The target was Peptidase A2A, retrovirus, from Crocosphaera watsonii.

Target sequence: MPVIIVDHTFLGNKTLDDLSLWVTPITLHNGEKKRTIQMLLDTGAQRTVISFDAQELLNLPTRGESLRGSGITGNSQYMVQNLDRLEIGSIVFSDIEILIGQLPKHFSRYQIDGILGGDILKNLTLILNYPEKRLRIEKQIVSC

Starting binder: SAEEEDAAIAKALSVASNTSYSPAQKVSITEDAIQNLKDKLARKNTPDDLRRFRQILLPELQEQAEEYRRMLAAEQAQ

Co-folded model of the target and the binder:
């Protein structure tokens, strides 16, 4: 039985709707640092990425393992870091690997500081209703 | 216009149209967004970002946070 964790309409948010940008605030934790940032939902991205601004706000290390990425922002280099928690509504993902890198230049204009990729989205049901401008995210409750 | 865009961005940051979050969750999310903008503002910003943050984004978010706090207070009074 699914639990609704995000149900949002962009009605009256013409800019984000006109650009077809599906964004939602996501809460990230690094130790005592807790930051809620706006993240773009991107089913075409394999990995979750945050901006350098978000790295600084979370006081994440500025040195670490590097990866070369293609398909996120072209041929870019990303730093790999661990986040203690990523929260979407009532759902928590713990001890996740996240990439830090340059986002598309216009994302700062819209205060988008991350891209939520398939590594997280694979655990969720995503419903994108373009005619109604409605974003809904659900999580299946798994019996144990 | 640019002012309309910024107002829309503030509404997204404060989850104004989200129906799955309680007033308490909306307060928390909106206050976090306010703090993020303040922390970004304290670093380096262009004159345009300084104007946008101070004149549009922060005032809109602060107004939304007050509305959510009123909703929370009303909910708790029942």

All structures and effects on binding described here were predicted by computer, not measured in a laboratory.

## Design 1

Swapping in E3V in helix 1 and D48P in helix 3 made the modelled interaction stronger than the starting binder's. Neither old residue had a steady target contact, and afterwards only V3 grazed target R109. The binder shifted, losing E5's salt bridge to that arginine, while its I9 gained packing against target T15 and L19. The benefit may therefore have been indirect. This became the working design.

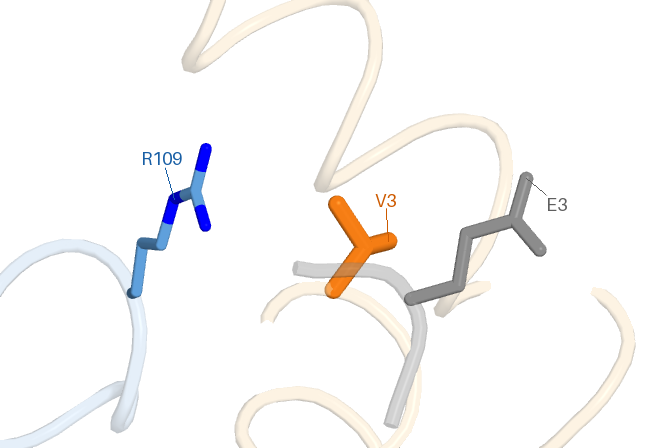
E3V beside target R109, with the old binder overlaid on the new pose (old side chain gray, new orange, target residues blue). Here and below, any dashes link polar atoms that lie close in one sampled model; the text follows the consensus of the predictions, so the two can differ.

## Design 2

With F53I and R54H in helix 3, the modelled interaction became far weaker. F53 had rested against target R109, and R54 had formed a salt bridge with target D53. The variant could not be placed reliably, so the cause remained unclear. The pair was dropped.

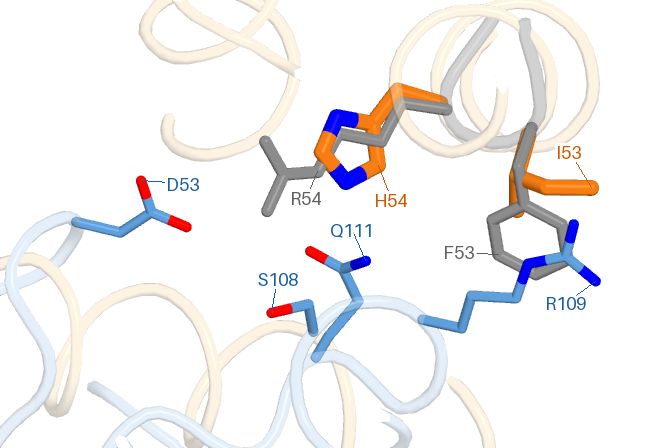
F53I and R54H overlaid on the earlier pose, near target D53 and R109.

## Design 3

S20G in the first loop and Q35E in helix 2 left the modelled interaction about the same. Glycine lost serine's hydrogen bond to the backbone of target D7, perhaps offset by a new backbone bond between binder T19 and target T9. Either residue at position 35 only brushed target R35. Neither swap was kept.

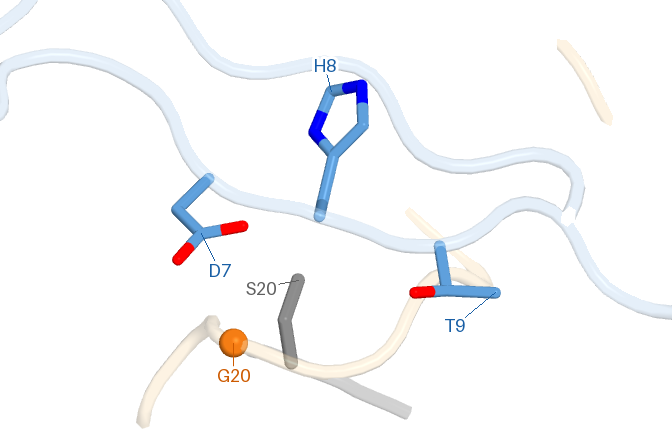
S20G beside target D7, H8 and T9.

## Design 4

The helix 1 swaps D6Y and N18L strengthened the modelled interaction. Tyrosine still lay against target R109 but lost the salt bridge, and leucine made only faint contact where asparagine had packed against target H8 and T9. The gain may have arisen nearby, where binder L13 met target L21, binder A16 met target F10, and binder S17's backbone bonded to target H8. Both swaps entered the working design.

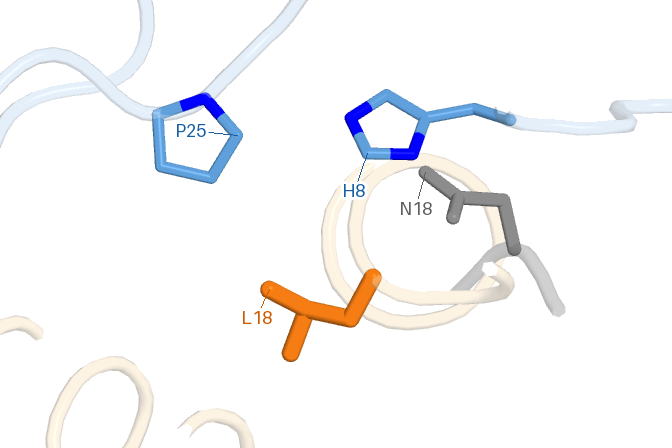
N18L near target H8 and P25, with the old binder overlaid on the new pose.

## Design 5

Y6L in helix 1 and K40L in helix 2 gave a much weaker modelled interaction and were discarded. Y6 had leaned on target R109, while K40 had lain against target D53 and paired with target D113. Leucine plausibly suited that acidic patch poorly, but with two swaps and no dependable pose, this remained an inference.

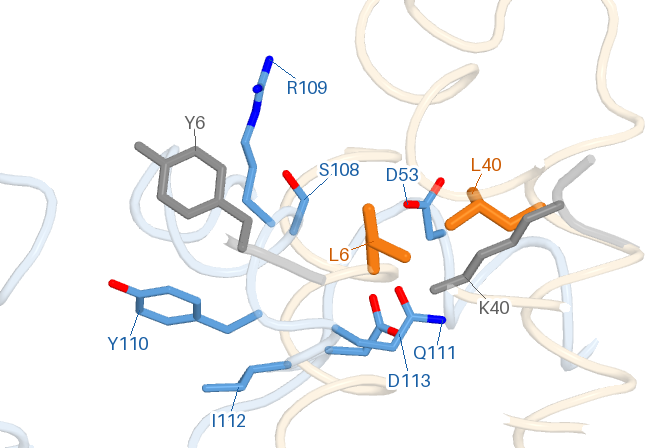
Y6L and K40L overlaid on the earlier pose, near target D53, R109 and D113.

## Design 6

After A12M in helix 1 and D32E in helix 2, the modelled interaction was weaker. Alanine had fitted against target T15 and L16, whereas methionine reached target N13 instead. Glutamate retained the hydrogen bond to target T36 and added another to its backbone, making methionine's bulk the likelier cause. Both were set aside.

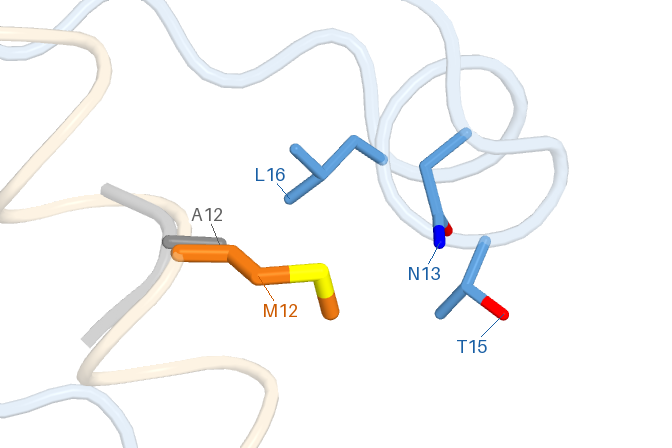
A12M among target N13, T15 and L16.

## Design 7

L13A in helix 1, paired with R43Y in the second loop, weakened the modelled interaction. Leucine had nestled among target F10, L16, L21 and V23, a hydrophobic patch that alanine scarcely reached. Tyrosine stayed against target D53 and E56 but could not replace arginine's salt bridges to them. Either loss could explain the result, and the working design stood.

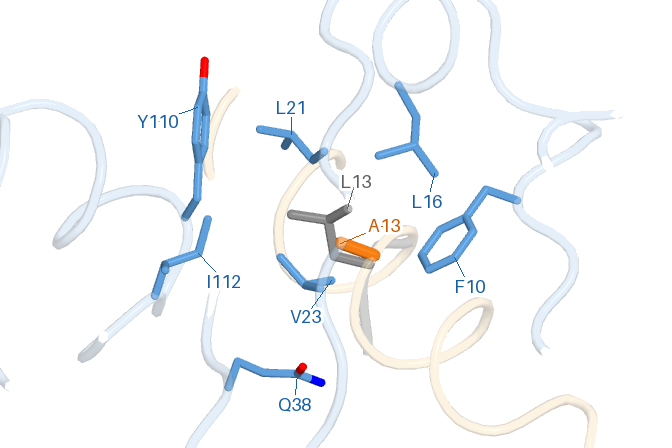
L13A facing target F10, L16, L21 and V23.

## Design 8

Combining S14A in helix 1 with N36D in helix 2 produced a weaker modelled interaction. Position 14 only skimmed target Q38 either way. N36 had hydrogen-bonded to target R35 and the backbone of target T36; aspartate lost both bonds, perhaps because its side chain cannot donate a hydrogen bond. Neither swap was retained.

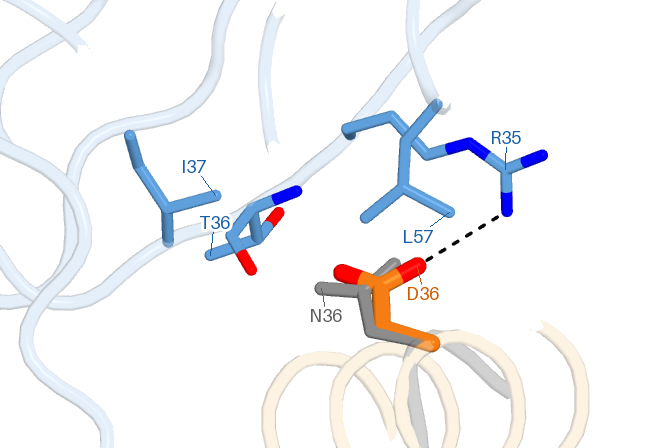
N36D near target R35, T36 and L57.

## Design 9

Y6D in helix 1 and F53I in helix 3 yielded a stronger modelled interaction, and both joined the working design. The restored aspartate recovered its salt bridge with target R109 and its packing against target Y110, while binder L13 additionally reached target I112. Isoleucine rested on target R109 as phenylalanine had. Charge pairing was a plausible source of the gain, and F53I evidently was tolerable here despite design 2.

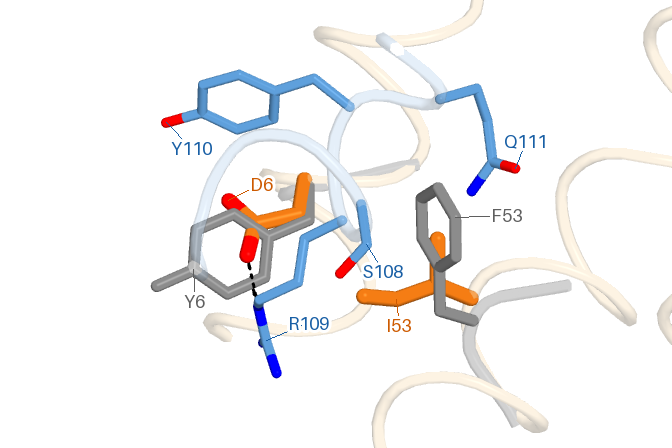
Y6D and F53I around target R109 and Y110.

## Design 10

With I53W and R54Q in helix 3, the modelled interaction weakened sharply. Tryptophan spread across target R109, Y110 and Q111, but glutamine lost the salt bridge to target D53. Binder L37 and L50 also came away from target Q111 and S108, respectively, suggesting that the large ring disturbed its surroundings. The pair was rejected.

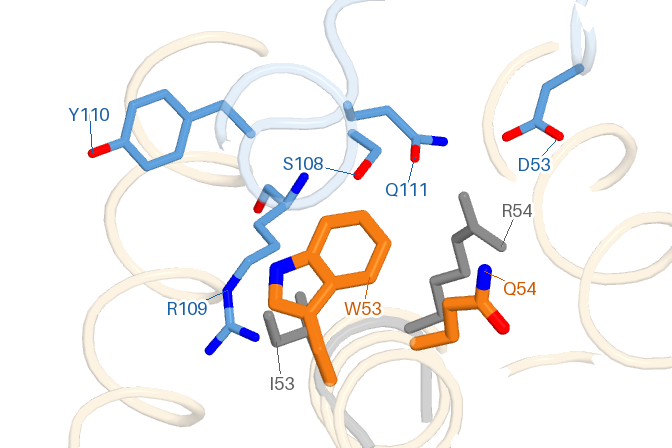
I53W and R54Q near target D53, R109, Y110 and Q111.

## Design 11

E5R in helix 1 and R54H in helix 3 made little difference to the modelled interaction and were not kept. Position 5 had no lasting target contact with either charge. Histidine exchanged the salt bridge to target D53 for a hydrogen bond to target Q111, so that bridge appeared dispensable here.

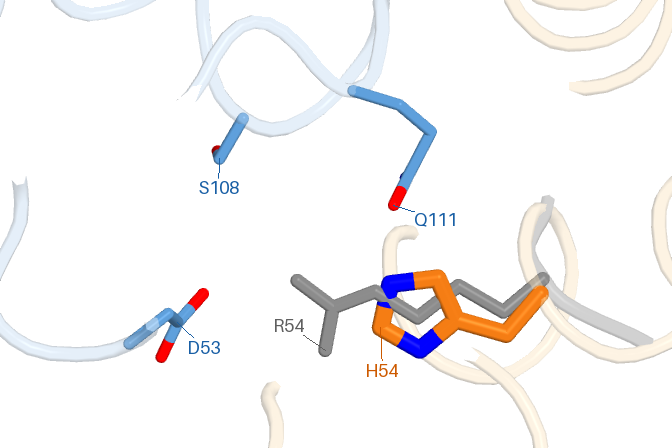
R54H near target D53 and Q111.

## Design 12

Under S14V in helix 1 and L57F in helix 3, the modelled interaction held roughly steady. Valine, like serine, hardly reached target Q38, and phenylalanine took over leucine's packing against target Q111. The larger side chains found no new partners, and neither was adopted.

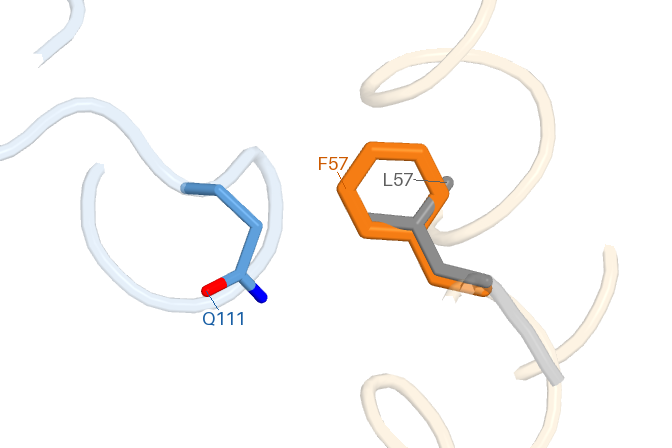
Binder swap L57F beside target Q111.

## Design 13

K40R in helix 2 with R54H in helix 3 left the modelled interaction essentially unchanged. Arginine preserved lysine's bonds to target Q111 and D113 and added a salt bridge to target D53, just as position 54 lost its own. These changes may have balanced out. The working design stayed as it was.

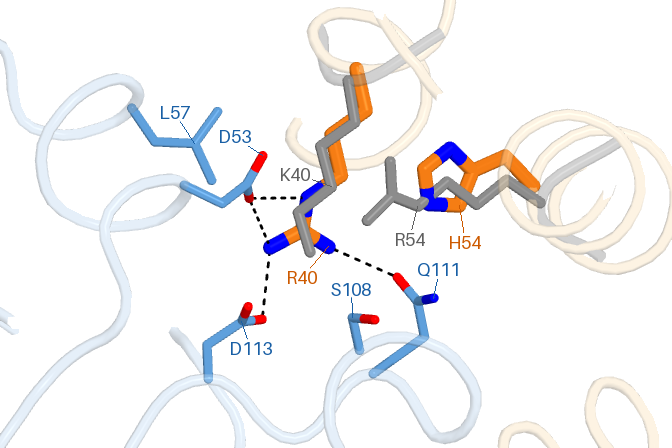
K40R and R54H near target D53, Q111 and D113.

## Design 14

A10W in helix 1 and D39E in helix 2 greatly weakened the modelled interaction. Glutamate kept the salt bridge to target R35, and tryptophan extended alanine's contact with target Y110 to target Q111. However, binder L13, S17 and N36 each lost a contact, possibly because the bulky ring unseated the helices. Both swaps were dropped.

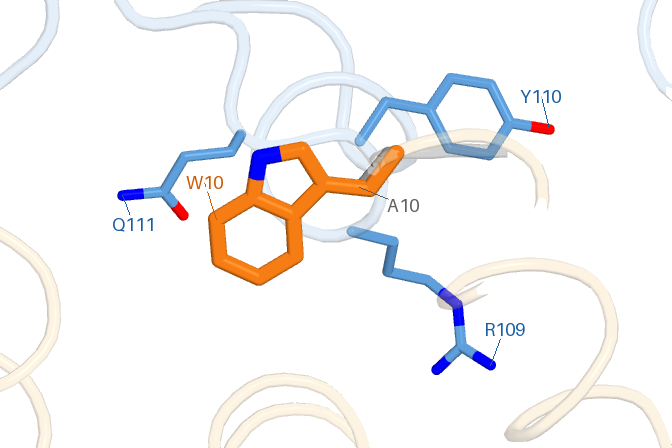
A10W beside target Y110 and Q111.

## Design 15

Following V3Y in helix 1 and T19K in the first loop, the modelled interaction was about as strong as before. Tyrosine gave up only a glancing contact with target R109. Lysine left threonine's partners, target H8 and T9, and bonded to the backbone of target L11, apparently a fair exchange. Neither was carried forward.

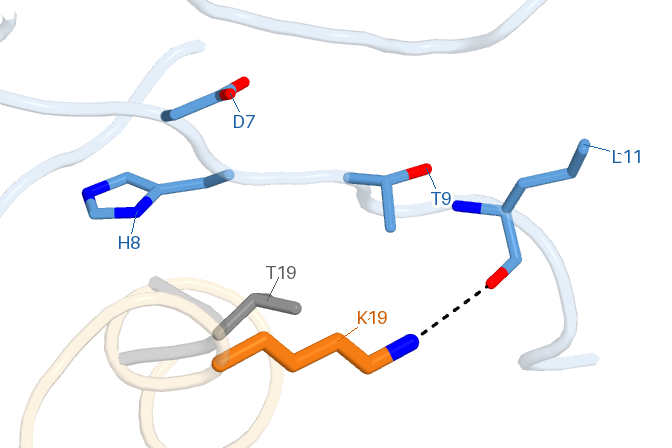
T19K near target H8, T9 and L11.

## Design 16

A16L in helix 1 and Q35W in helix 2 made the modelled interaction far weaker and were discarded. Alanine had sat against target F10, while glutamine had merely grazed target R35. Crowding at position 16 was a reasonable suspicion, but no trustworthy pose emerged to confirm it.

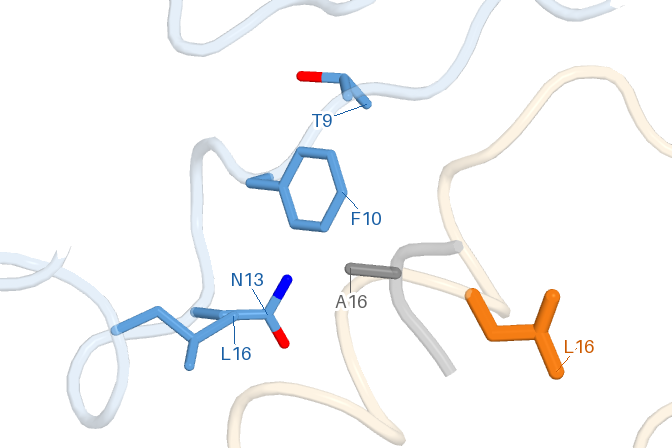
A16L overlaid on the earlier pose, near target F10 and L16.

## Design 17

Shortening two side chains, by I9V in helix 1 and N36A in helix 2, left the modelled interaction much weaker. The binder shifted, and valine met target Q111 in place of target T15, L19 and Y110. Alanine lost all of asparagine's contacts, and binder L13 slipped off target F10 and L21. Either original residue may have helped seat the binder, and both remained in the working design.

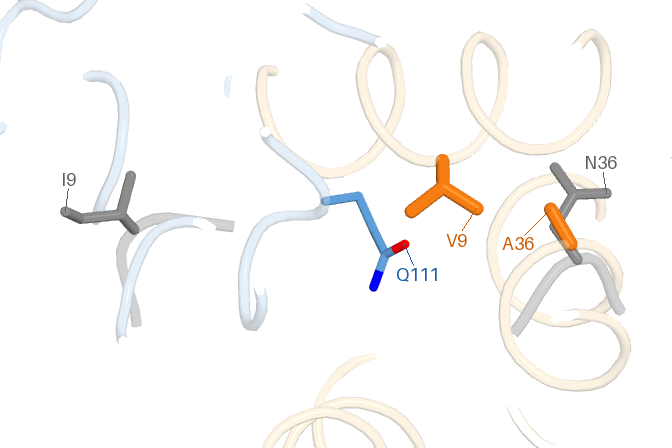
I9V and N36A with target Q111, the old binder overlaid on the new pose.

## Design 18

T19S in the first loop and D49G in helix 3 had no clear effect on the modelled interaction. Serine preserved threonine's hydrogen bond to the backbone of target T9. Glycine lost a salt bridge to target R109, perhaps tolerable because binder D6 also paired with that arginine. The swaps were not retained.

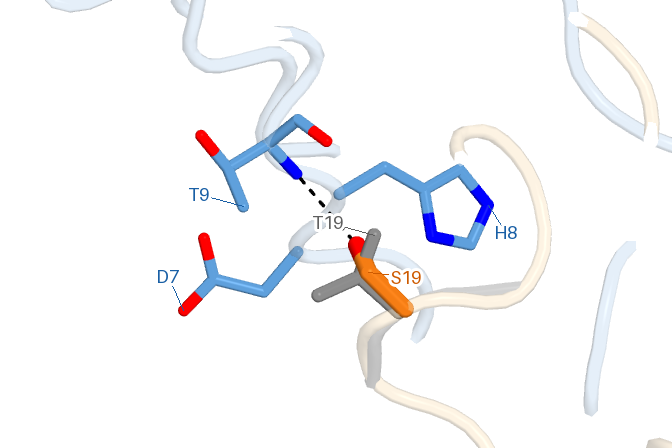
T19S beside target D7, H8 and T9.

## Design 19

With Y21M in the first loop and I53V in helix 3, the modelled interaction stayed much the same. Methionine lay against target P25 instead of target V6 and H8, while valine maintained the packing against target R109. Both sites seemed to accept another hydrophobic side chain, but neither swap was kept.

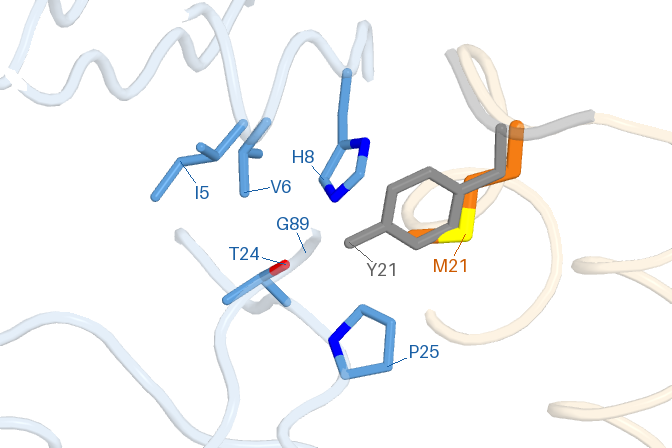
Y21M near target V6, H8 and P25.

## What the predictions favored

Design 9 was the best overall, with a modelled interaction far stronger than the starting binder's and a confidently predicted interface. It carried E3V, N18L, D48P and F53I, with position 6 back at aspartate.

Final binder: SAVEEDAAIAKALSVASLTSYSPAQKVSITEDAIQNLKDKLARKNTPPDLRRIRQILLPELQEQAEEYRRMLAAEQAQ

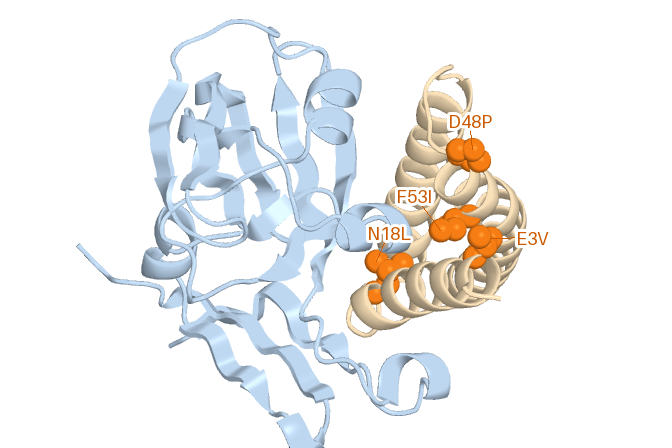
The final complex, with the target pale blue, the binder pale orange and side chains that differ from the start as orange spheres.

Because swaps came in pairs, preferences at single positions remained inferences. In helix 1, the predictions favored substantial hydrophobic side chains at binder I9 and L13, covering the target patch around F10, L16, L19 and L21. They also favored small alanines at 10, 12 and 16, and an acid at 6 facing target R109.

Helix 2 and the following loop were best served by polar groups: an amide at 36 for target R35 and T36, acids at 32 and 39 beside it, and positive charges at 40 and 43 for target D53, E56 and D113. In helix 3, isoleucine or valine suited position 53, while first-loop positions 19 to 21 tolerated change.

The changes to avoid were those that accompanied weaker predicted binding: enlarging the close-fitting alanines, placing tryptophan at binder position 53, trimming I9 or L13, replacing the N36 amide, or removing the charge from K40 or R43.